Nanobody mutations against PTS sugar transporter subunit IIB

Target, PTS sugar transporter subunit IIB from Actinomycetota (possibly one domain of the protein): MKIIAVCGMGIGTSVLLKMNAEKVLETLGVSAEVQAADISKAKVDGPSADIILTTPELVYQLEKMPGKIVAIDHVFDLVEIREKLSAALS

Starting nanobody, numbered sequentially along the chain rather than by an antibody scheme: QVQLVESGGGLVQAGDSLRLSCAASGRSRTFLGYAWFRQAPGKEREFVAAIISVRGKTYYADSVRGRFTISKDNAKNTVNLRMNSLKSEDTAIYYCAASLTLSPGSIRNGNEYDYWGQGTQVTVSS

The predicted pose of the binder on its target:
């Protein structure tokens, strides 16, 4: 399973989103590759991802991707990330 | 938690119009899609309409295309279904549904929706 993390605030925040997603996936017992990206790289690599983990302002640029789109309102909120990743994985 | 509440159902005559509304209550959430489903007595729940993404792309079942319009009112945080030219076949309980995620190609599938309302009855007499 491949996940792309892309945040509208730049690659540094995308790395934070990746790290928080990895923490959540560990607690869920799910094995996945999480890759941080900026929007340009996410558009190139997105067709190969099962899940695109992003923020609300970027959804319209990614809504045509074949994988499942998950929008995180607060990238530091592990409770939100867990809830939304659980929904995407079920 | 988040609750969805439908309103606007009732008894109308064939040819009439009706407007359903769906309001989300509880903690603020960004939903990526909203839909209306309906279930007539003795039938399976069926897809009616959906609206997804911030751009408001819409989808309709063939049986309602051209007669029903789904829209989102961001100021009121409501999703509406305007139903024109109602037929007796439109009689059903109408359910609002919302999704935390977006899965292309599956917007018509009820399993894609994480939150559901209790339903509002629409009855169309001949």
């Amino acid at each position: 399973m491949k996940i792309i993390a892309v945040c509208g605030m730049g690659i540094g925040t995308s790395v934070l989103l990746k790290m928080n997603a990895e923490k959540v996936l560990e607690t869920l017992g799910v094995s996945a590759e999480v890759q941080a990206a900026d929007i340009s790289k996410a558009k190139v690599d997105g067709p190969s991802a099962d899940i695109i983990l992003t923020t609300p302002e970027l959804v319209y640029q990614l809504e045509k991707m074949p994988g499942k789109i998950v929008a995180i309102d607060h990238v530091f909120d592990l409770v939100e990330i867990r809830e939304k990743l659980s929904a995407a994985l079920s | 938690q988040v609750q969805l509440v439908e309103s606007g159902g009732g008894l109308v005559q064939a040819g009439d119009s009706l407007r359903l509304s769906c309001a989300a209550s509880g903690r603020s959430r960004t939903f990526l899609g909203y839909a209306w489903f309906r279930q007539a007595p003795g039938k399976e729940r069926e897809f009616v309409a959906a609206i997804i993404s911030v751009r408001g792309k819409t989808y309709y079942a063939d049986s309602v295309r051209g007669r029903f319009t789904i829209s989102k009112d961001n100021a009121k945080n409501t999703v509406n279904l305007r139903m024109n030219s109602l037929k007796s076949e439109d009689t059903a309980i109408y359910y609002c549904a919302a999704s935390l995620t977006l899965s292309p190609g599956s917007i018509r599938n009820g399993n894609e929706y994480d939150y559901w309302g209790q339903g509002t009855q629409v009855t169309v007499s001949s």

All structures and outcomes here were predicted by computation, and none was measured.

1. Relative to the starting design, R29→E in CDR1 made the nanobody a poorer predicted binder. R29 had formed a salt bridge with E83, on a target helix. The mutant could not be placed reliably on the target, so its contacts were unknown. A likely explanation was that glutamate replaced an attraction with a repulsion between negative charges. The starting design remained the current lead.

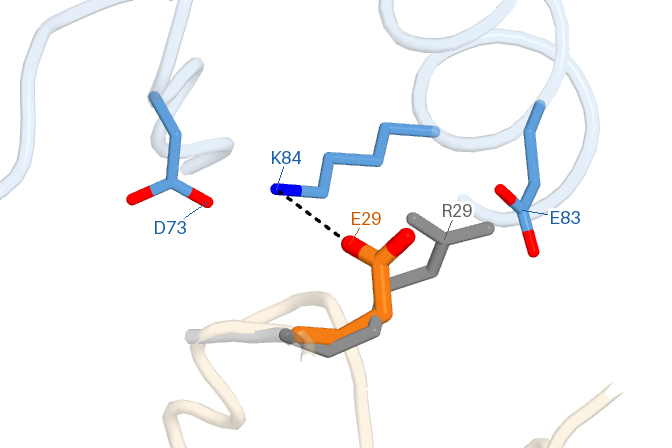
R29→E near target D73, E83 and K84, with the old side chain in gray, the new one in orange and target residues in blue. Each close-up shows one of several predicted models, with close polar atoms joined by dashes; only those that persist from model to model count as bonds in the text.

2. Together, R55→F in CDR2 and L100→R and D114→S in CDR3 greatly weakened predicted binding. In the current lead, R55 lay against target Y60, L100 rested on target E83 and K84, and D114 only grazed target A87. No dependable complex emerged for the mutant. Arginine at 100 might have been repelled by K84, but with three simultaneous changes the blame could not be assigned. None was kept.

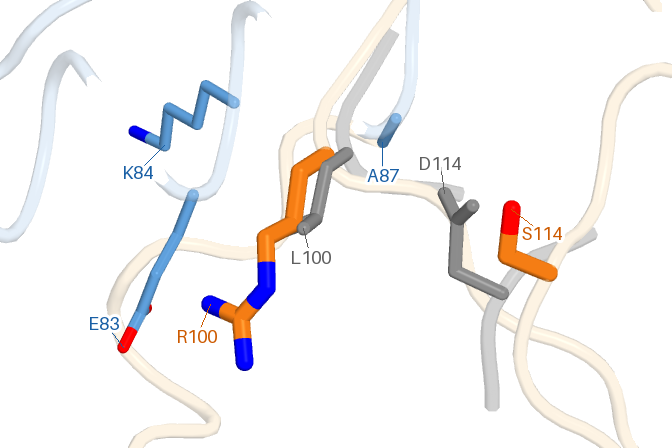
L100→R and D114→S beside target E83, K84 and A87.

3. Adding L100→I alone was expected to make binding weaker. Leucine had nestled against target E83 and K84, whose side chains offer nonpolar stems beneath their charged tips. With isoleucine, the binding arrangement became uncertain. The two residues are equal in size and similarly hydrophobic, but isoleucine branches closer to the backbone, which suggested that shape mattered here. L100 stayed.

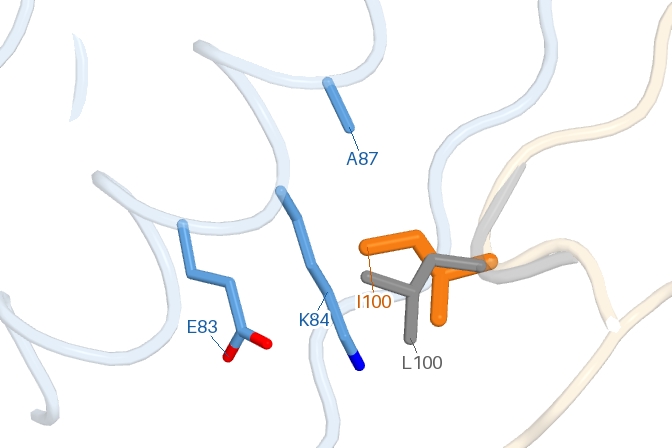
L100→I beside target E83, K84 and A87.

4. The next design carried I52→T in CDR2, and its predicted affinity improved. I52 had made no consistent contact with the target, and T52 only brushed target E63. The larger change was at nearby binder R55, which gained hydrogen bonding to target Y60, including its backbone, despite also approaching the like charge of target K64. A smaller, more polar residue at 52 may have let R55 settle more favorably. This design became the current lead.

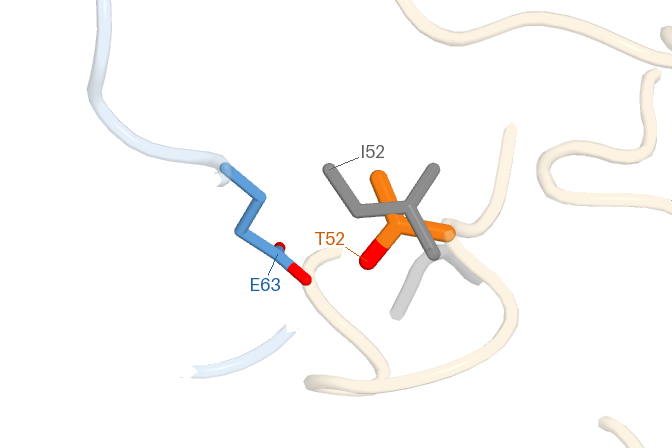
I52→T near target E63.

5. T52→N, L100→F and L102→G together were a probable wash. N52 lost the light touch on target E63, while F100 covered target E83 and K84 as leucine had. G102 gave up the side-chain contact with E63 but kept the backbone hydrogen bond to I69 on a target strand, a bond that needs no side chain. Elsewhere in the binder, R55 lost its hold on target Y60 and T30 gained contact with target P56. These contacts did not readily explain why the losses cost so little. The current lead was retained.

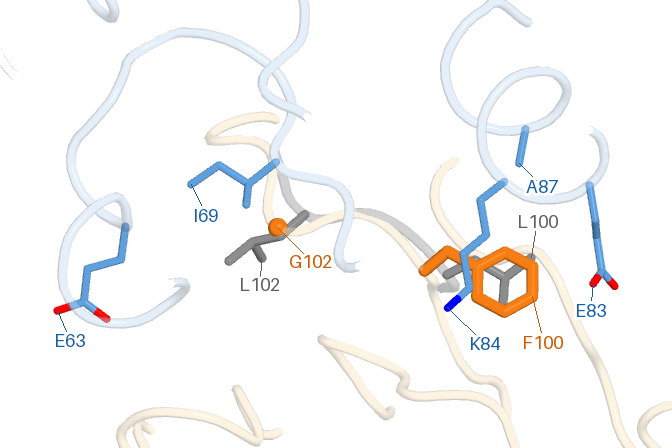
L100→F and L102→G with target E63, I69, E83, K84 and A87.

6. Compared with the current lead, R29→L, R55→N and L102→Q gave a poorer binder in the model. L29 still touched target E80 but could not keep the salt bridge to target E83, which binder R27 now formed instead. R55 had lain across target Y60 and E63, hydrogen bonding to the former and pairing with the charge of the latter; the shorter, neutral N55 managed only a hydrogen bond to E63. Q102 kept the backbone bond to target I69 but no longer leaned on E63, and binder E112 lost its salt bridge to target K68. The losses may have added up, and all three mutations were dropped.

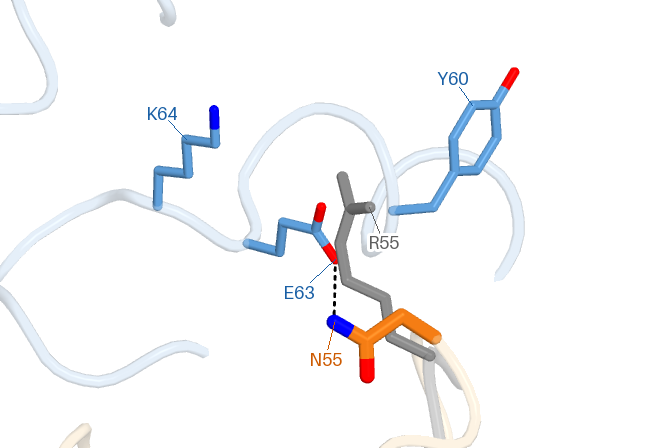
R55→N with target Y60, E63 and K64.

7. R29→N, T52→Y and R55→L sharply weakened modelled binding. The mutant had no trustworthy position on the target, so only the old contacts offered clues. Neither replacement for arginine could form a salt bridge, whether to target E83 from position 29 or to target E63 from position 55. Tyrosine also added considerable bulk where T52 had sat close to E63. Any of these could have contributed, and the current lead was unchanged.

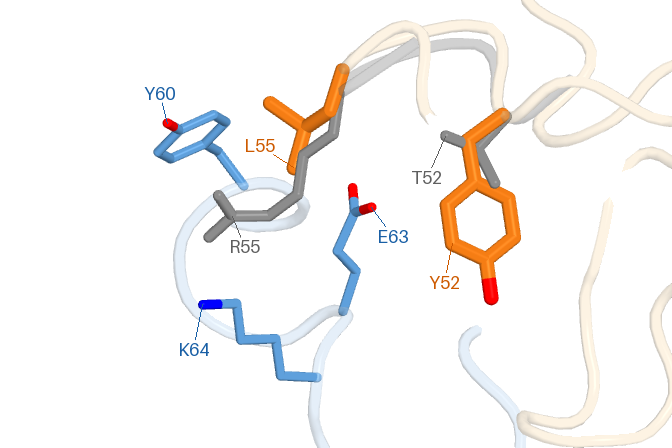
R55→L and T52→Y, laid onto the earlier design's pose, near target Y60, E63 and K64.

8. Adding S103→Q in CDR3 was predicted to make binding tighter. Serine had scarcely reached target K68. Glutamine lay along target G67 and K68 and hydrogen bonded to the backbone of P66, where a target loop leads into the strand. Its extra length probably brought a polar group within reach of that backbone while adding surface contact on the way. Q103 joined T52 in the current lead.

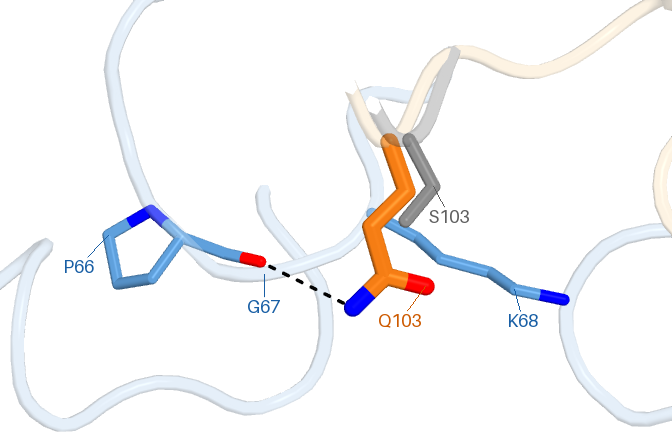
S103→Q beside target P66, G67 and K68.

9. With T30→V in CDR1 and L100→F and D114→Y in CDR3, predicted affinity worsened. Valine lacks threonine's hydroxyl, so position 30 lost its hydrogen bond to target D73 and touched P56 instead. F100 left target E83 and A87, kept K84, and reached V70 and the backbone of A71, while Y114 settled against A87. The binder also lost the contacts of L32 with target I69 and T101 with target A88, along with the hydrogen bond from Y115 to target E83. Since F100 had been tolerated in design 5, the combination may have mattered more than that residue alone. It was not kept.

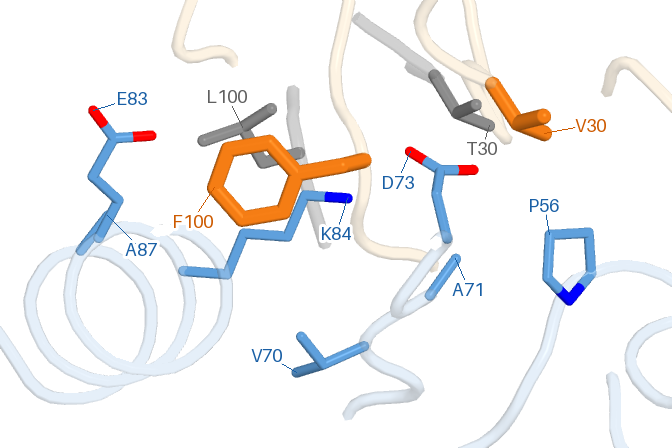
L100→F and T30→V among target P56, V70, A71, D73, E83, K84 and A87.

10. E112→F in CDR3 probably made little difference to binding. Glutamate had formed a salt bridge with target K68, whereas phenylalanine found no lasting partner on the target. The bridge therefore seemed to be worth little, as is common when charged groups can interact just as well with water. The current lead kept E112.

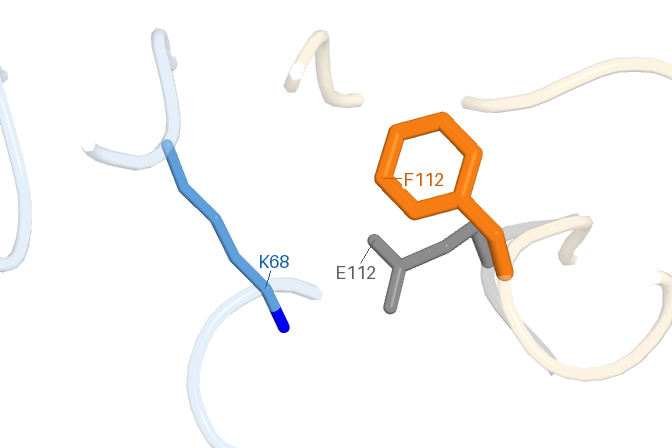
E112→F near target K68.

11. Relative to the current lead, R29→Y, R55→P and D114→S produced a roughly equivalent predicted binder. Y29 replaced the salt bridge to target E83 with a hydrogen bond and spread its ring over E80, E83 and K84. P55 gave up all of arginine's contacts around target Y60 and E63, while S114 skimmed target A87 as aspartate had. Other contacts shifted, with binder V54 moving from target V59 to E63 and binder L102 from E63 to I69. Tyrosine's broader contact might have offset the loss at 55, though this was not tested separately. Neither arginine appeared indispensable, but the current lead stood.

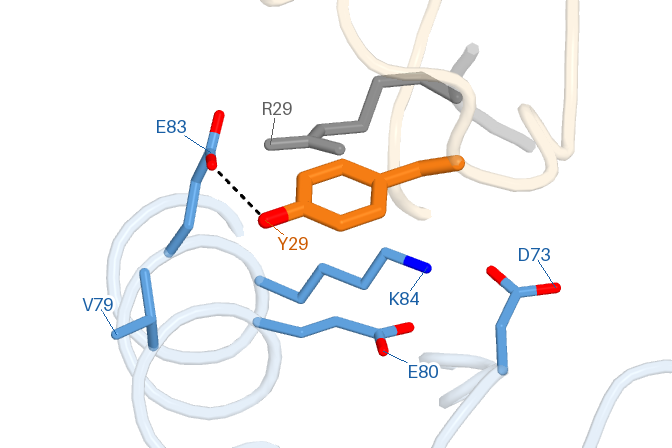
R29→Y with target D73, V79, E80, E83 and K84.

12. R55→V, together with T101→Y and Q103→L in CDR3, weakened computed binding by a wide margin. V55 still touched target Y60 and E63 but had no polar interactions with them. T101 had fitted against target V70, A87 and A88, between strand and helix; the much larger Y101 kept the alanines but exchanged V70 for K68. L103 stayed against target G67 and K68 without the hydrogen bond to P66. Binder V54 also lost target Y60, and binder E112 lost K68. New nonpolar contacts from binder L32 and L102 to the strand apparently could not compensate, and the design was discarded.

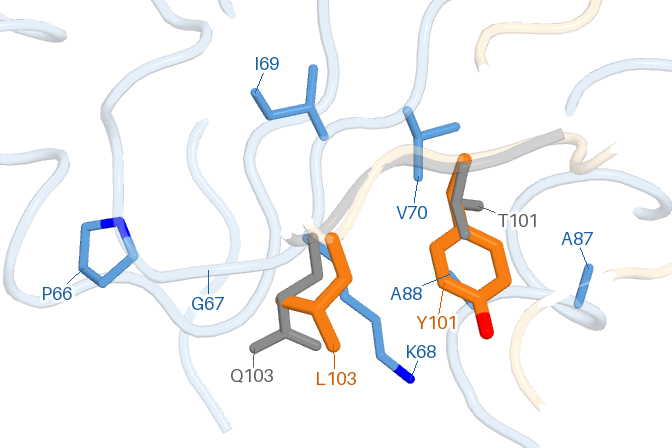
T101→Y and Q103→L with target P66, G67, K68, I69, V70, A87 and A88.

13. Adding L32→Y in CDR1, V54→A in CDR2 and E112→D in CDR3 was expected to make binding much weaker. L32 had rested on the target strand at I69 and A71, V54 had met target V59 and Y60, and E112 had paired with target K68. The mutant's placement was too uncertain to show new contacts. Crowding of the strand by tyrosine was plausible, especially as the K68 bridge had proved dispensable, but no single cause was established. None of the three was carried forward.

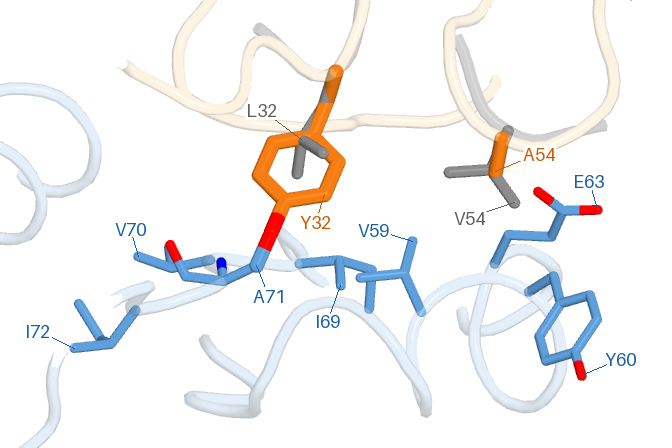
L32→Y and V54→A near target V59, Y60, E63, I69, V70, A71 and I72.

14. For D114→L alone, modelled affinity worsened. Aspartate had made only glancing contact with target A87, and leucine sat against it more fully. The contacts thus did not explain the decline, showing that extra hydrophobic contact need not help. D114 was retained.

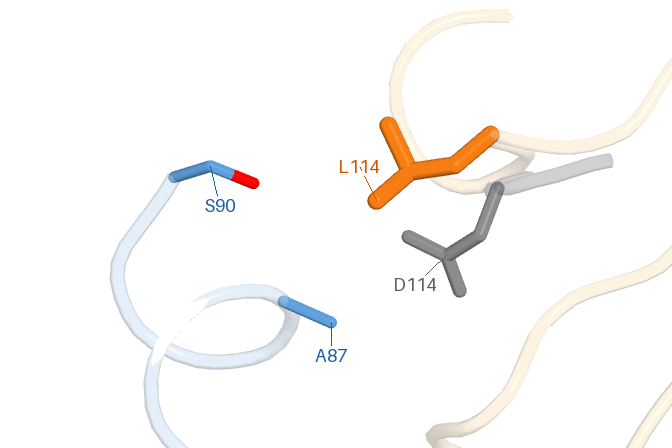
D114→L near target A87 and S90.

15. L32→I, R55→N and the CDR3 mutation Y115→H amounted to a probable large impairment. No convincing complex was obtained. The mutations put at risk the fit of L32 against target I69 and A71, the network of R55 around target Y60 and E63, and the hydrogen bond from Y115 to target E83. Isoleucine changed the branching, and both asparagine and histidine had less reach than the residues they replaced, but their effects could not be separated. The current lead stayed in place.

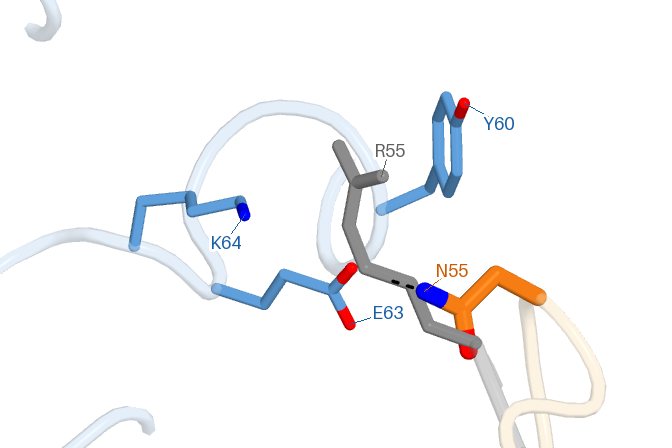
R55→N near target Y60, E63 and K64.

16. Against the current lead, V54→A, the CDR3 mutation P104→L and E112→F made a better predicted binder. A54 preserved contact with target V59 and Y60 despite its smaller size. P104 had lightly touched target E63 and M65, whereas L104 lay firmly against E63. F112 again gave up the salt bridge to target K68. Binder T52 now leaned on and hydrogen bonded to E63, and binder R55 gained a backbone hydrogen bond with E63 while losing part of its bonding to Y60. Because E112→F alone had been neutral, a closer fit around E63 arising from the other mutations seemed a likely explanation. All three entered the current lead.

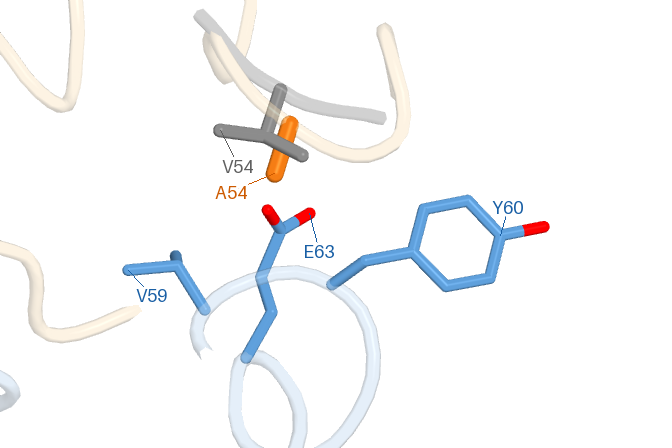
V54→A beside target V59, Y60 and E63.

17. R29→K and T30→S in CDR1, with G105→R in CDR3, strengthened predicted binding. Lysine preserved the salt bridge to target E83, and serine preserved the hydroxyl that bonded to target D73. R105 just reached target P66, where glycine had made no regular contact, and binder L100 gained contact with target A87. These modest changes did not single out a cause for the gain. All three mutations were kept.

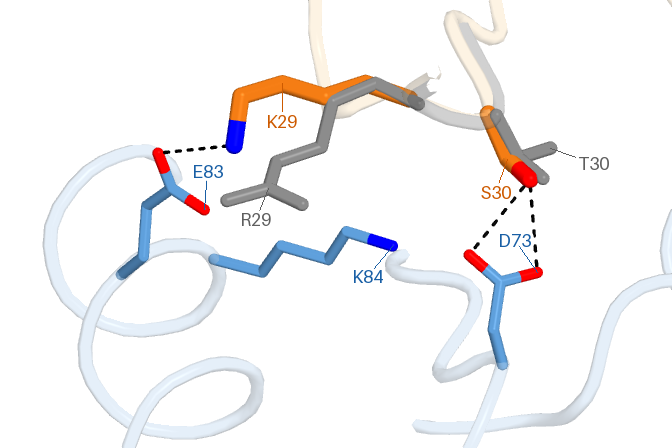
T30→S and R29→K with target D73, E83 and K84.

Design 17 was the best overall and was predicted, with a confidently modelled interface, to bind far better than the starting nanobody. It carried R29→K, T30→S, I52→T, V54→A, S103→Q, P104→L, G105→R and E112→F.

Final sequence: QVQLVESGGGLVQAGDSLRLSCAASGRSKSFLGYAWFRQAPGKEREFVAAITSARGKTYYADSVRGRFTISKDNAKNTVNLRMNSLKSEDTAIYYCAASLTLQLRSIRNGNFYDYWGQGTQVTVSS

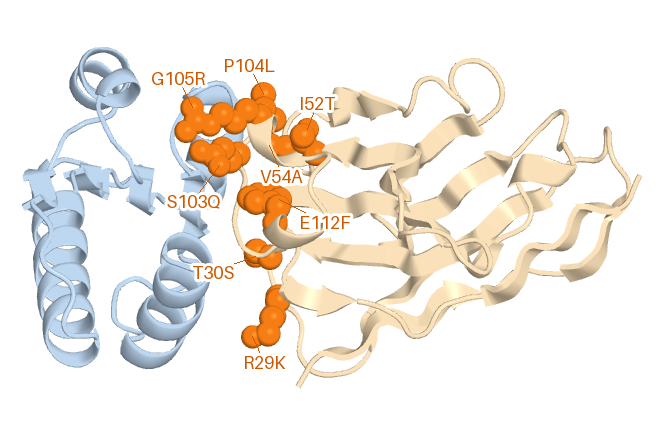
The final complex, with the target in pale blue, the binder in pale orange and side chains that differ from the start as orange spheres.

The predictions favored a binder that spanned the target's K68–A71 strand and the surfaces on either side. Along the strand, they favored leucine at binder position 32 against I69 and A71, a compact threonine at 101 against V70, A87 and A88, and a backbone hydrogen bond from 102 to I69. At the target's E83–A88 helix, they favored leucine at 100, with Y115 and a positive residue at 29 engaging E83, although tyrosine at 29 was tolerated in one combination. A small hydroxyl side chain at 30 suited target D73.

Around target Y60 and E63, the favored binder had a small polar T52, a small nonpolar residue at 54, a long, hydrogen-bonding R55 and a hydrophobic L104, with Q103 reaching the backbone of target P66. The clearest single gains came from I52→T and S103→Q, while the salt bridge to target K68 appeared optional. The clearest things to avoid were glutamate at binder position 29, isoleucine at 100 and leucine at 114. Bulky aromatics at 32, 52 and 101 also appeared only in designs predicted to bind far more weakly, though always alongside other mutations.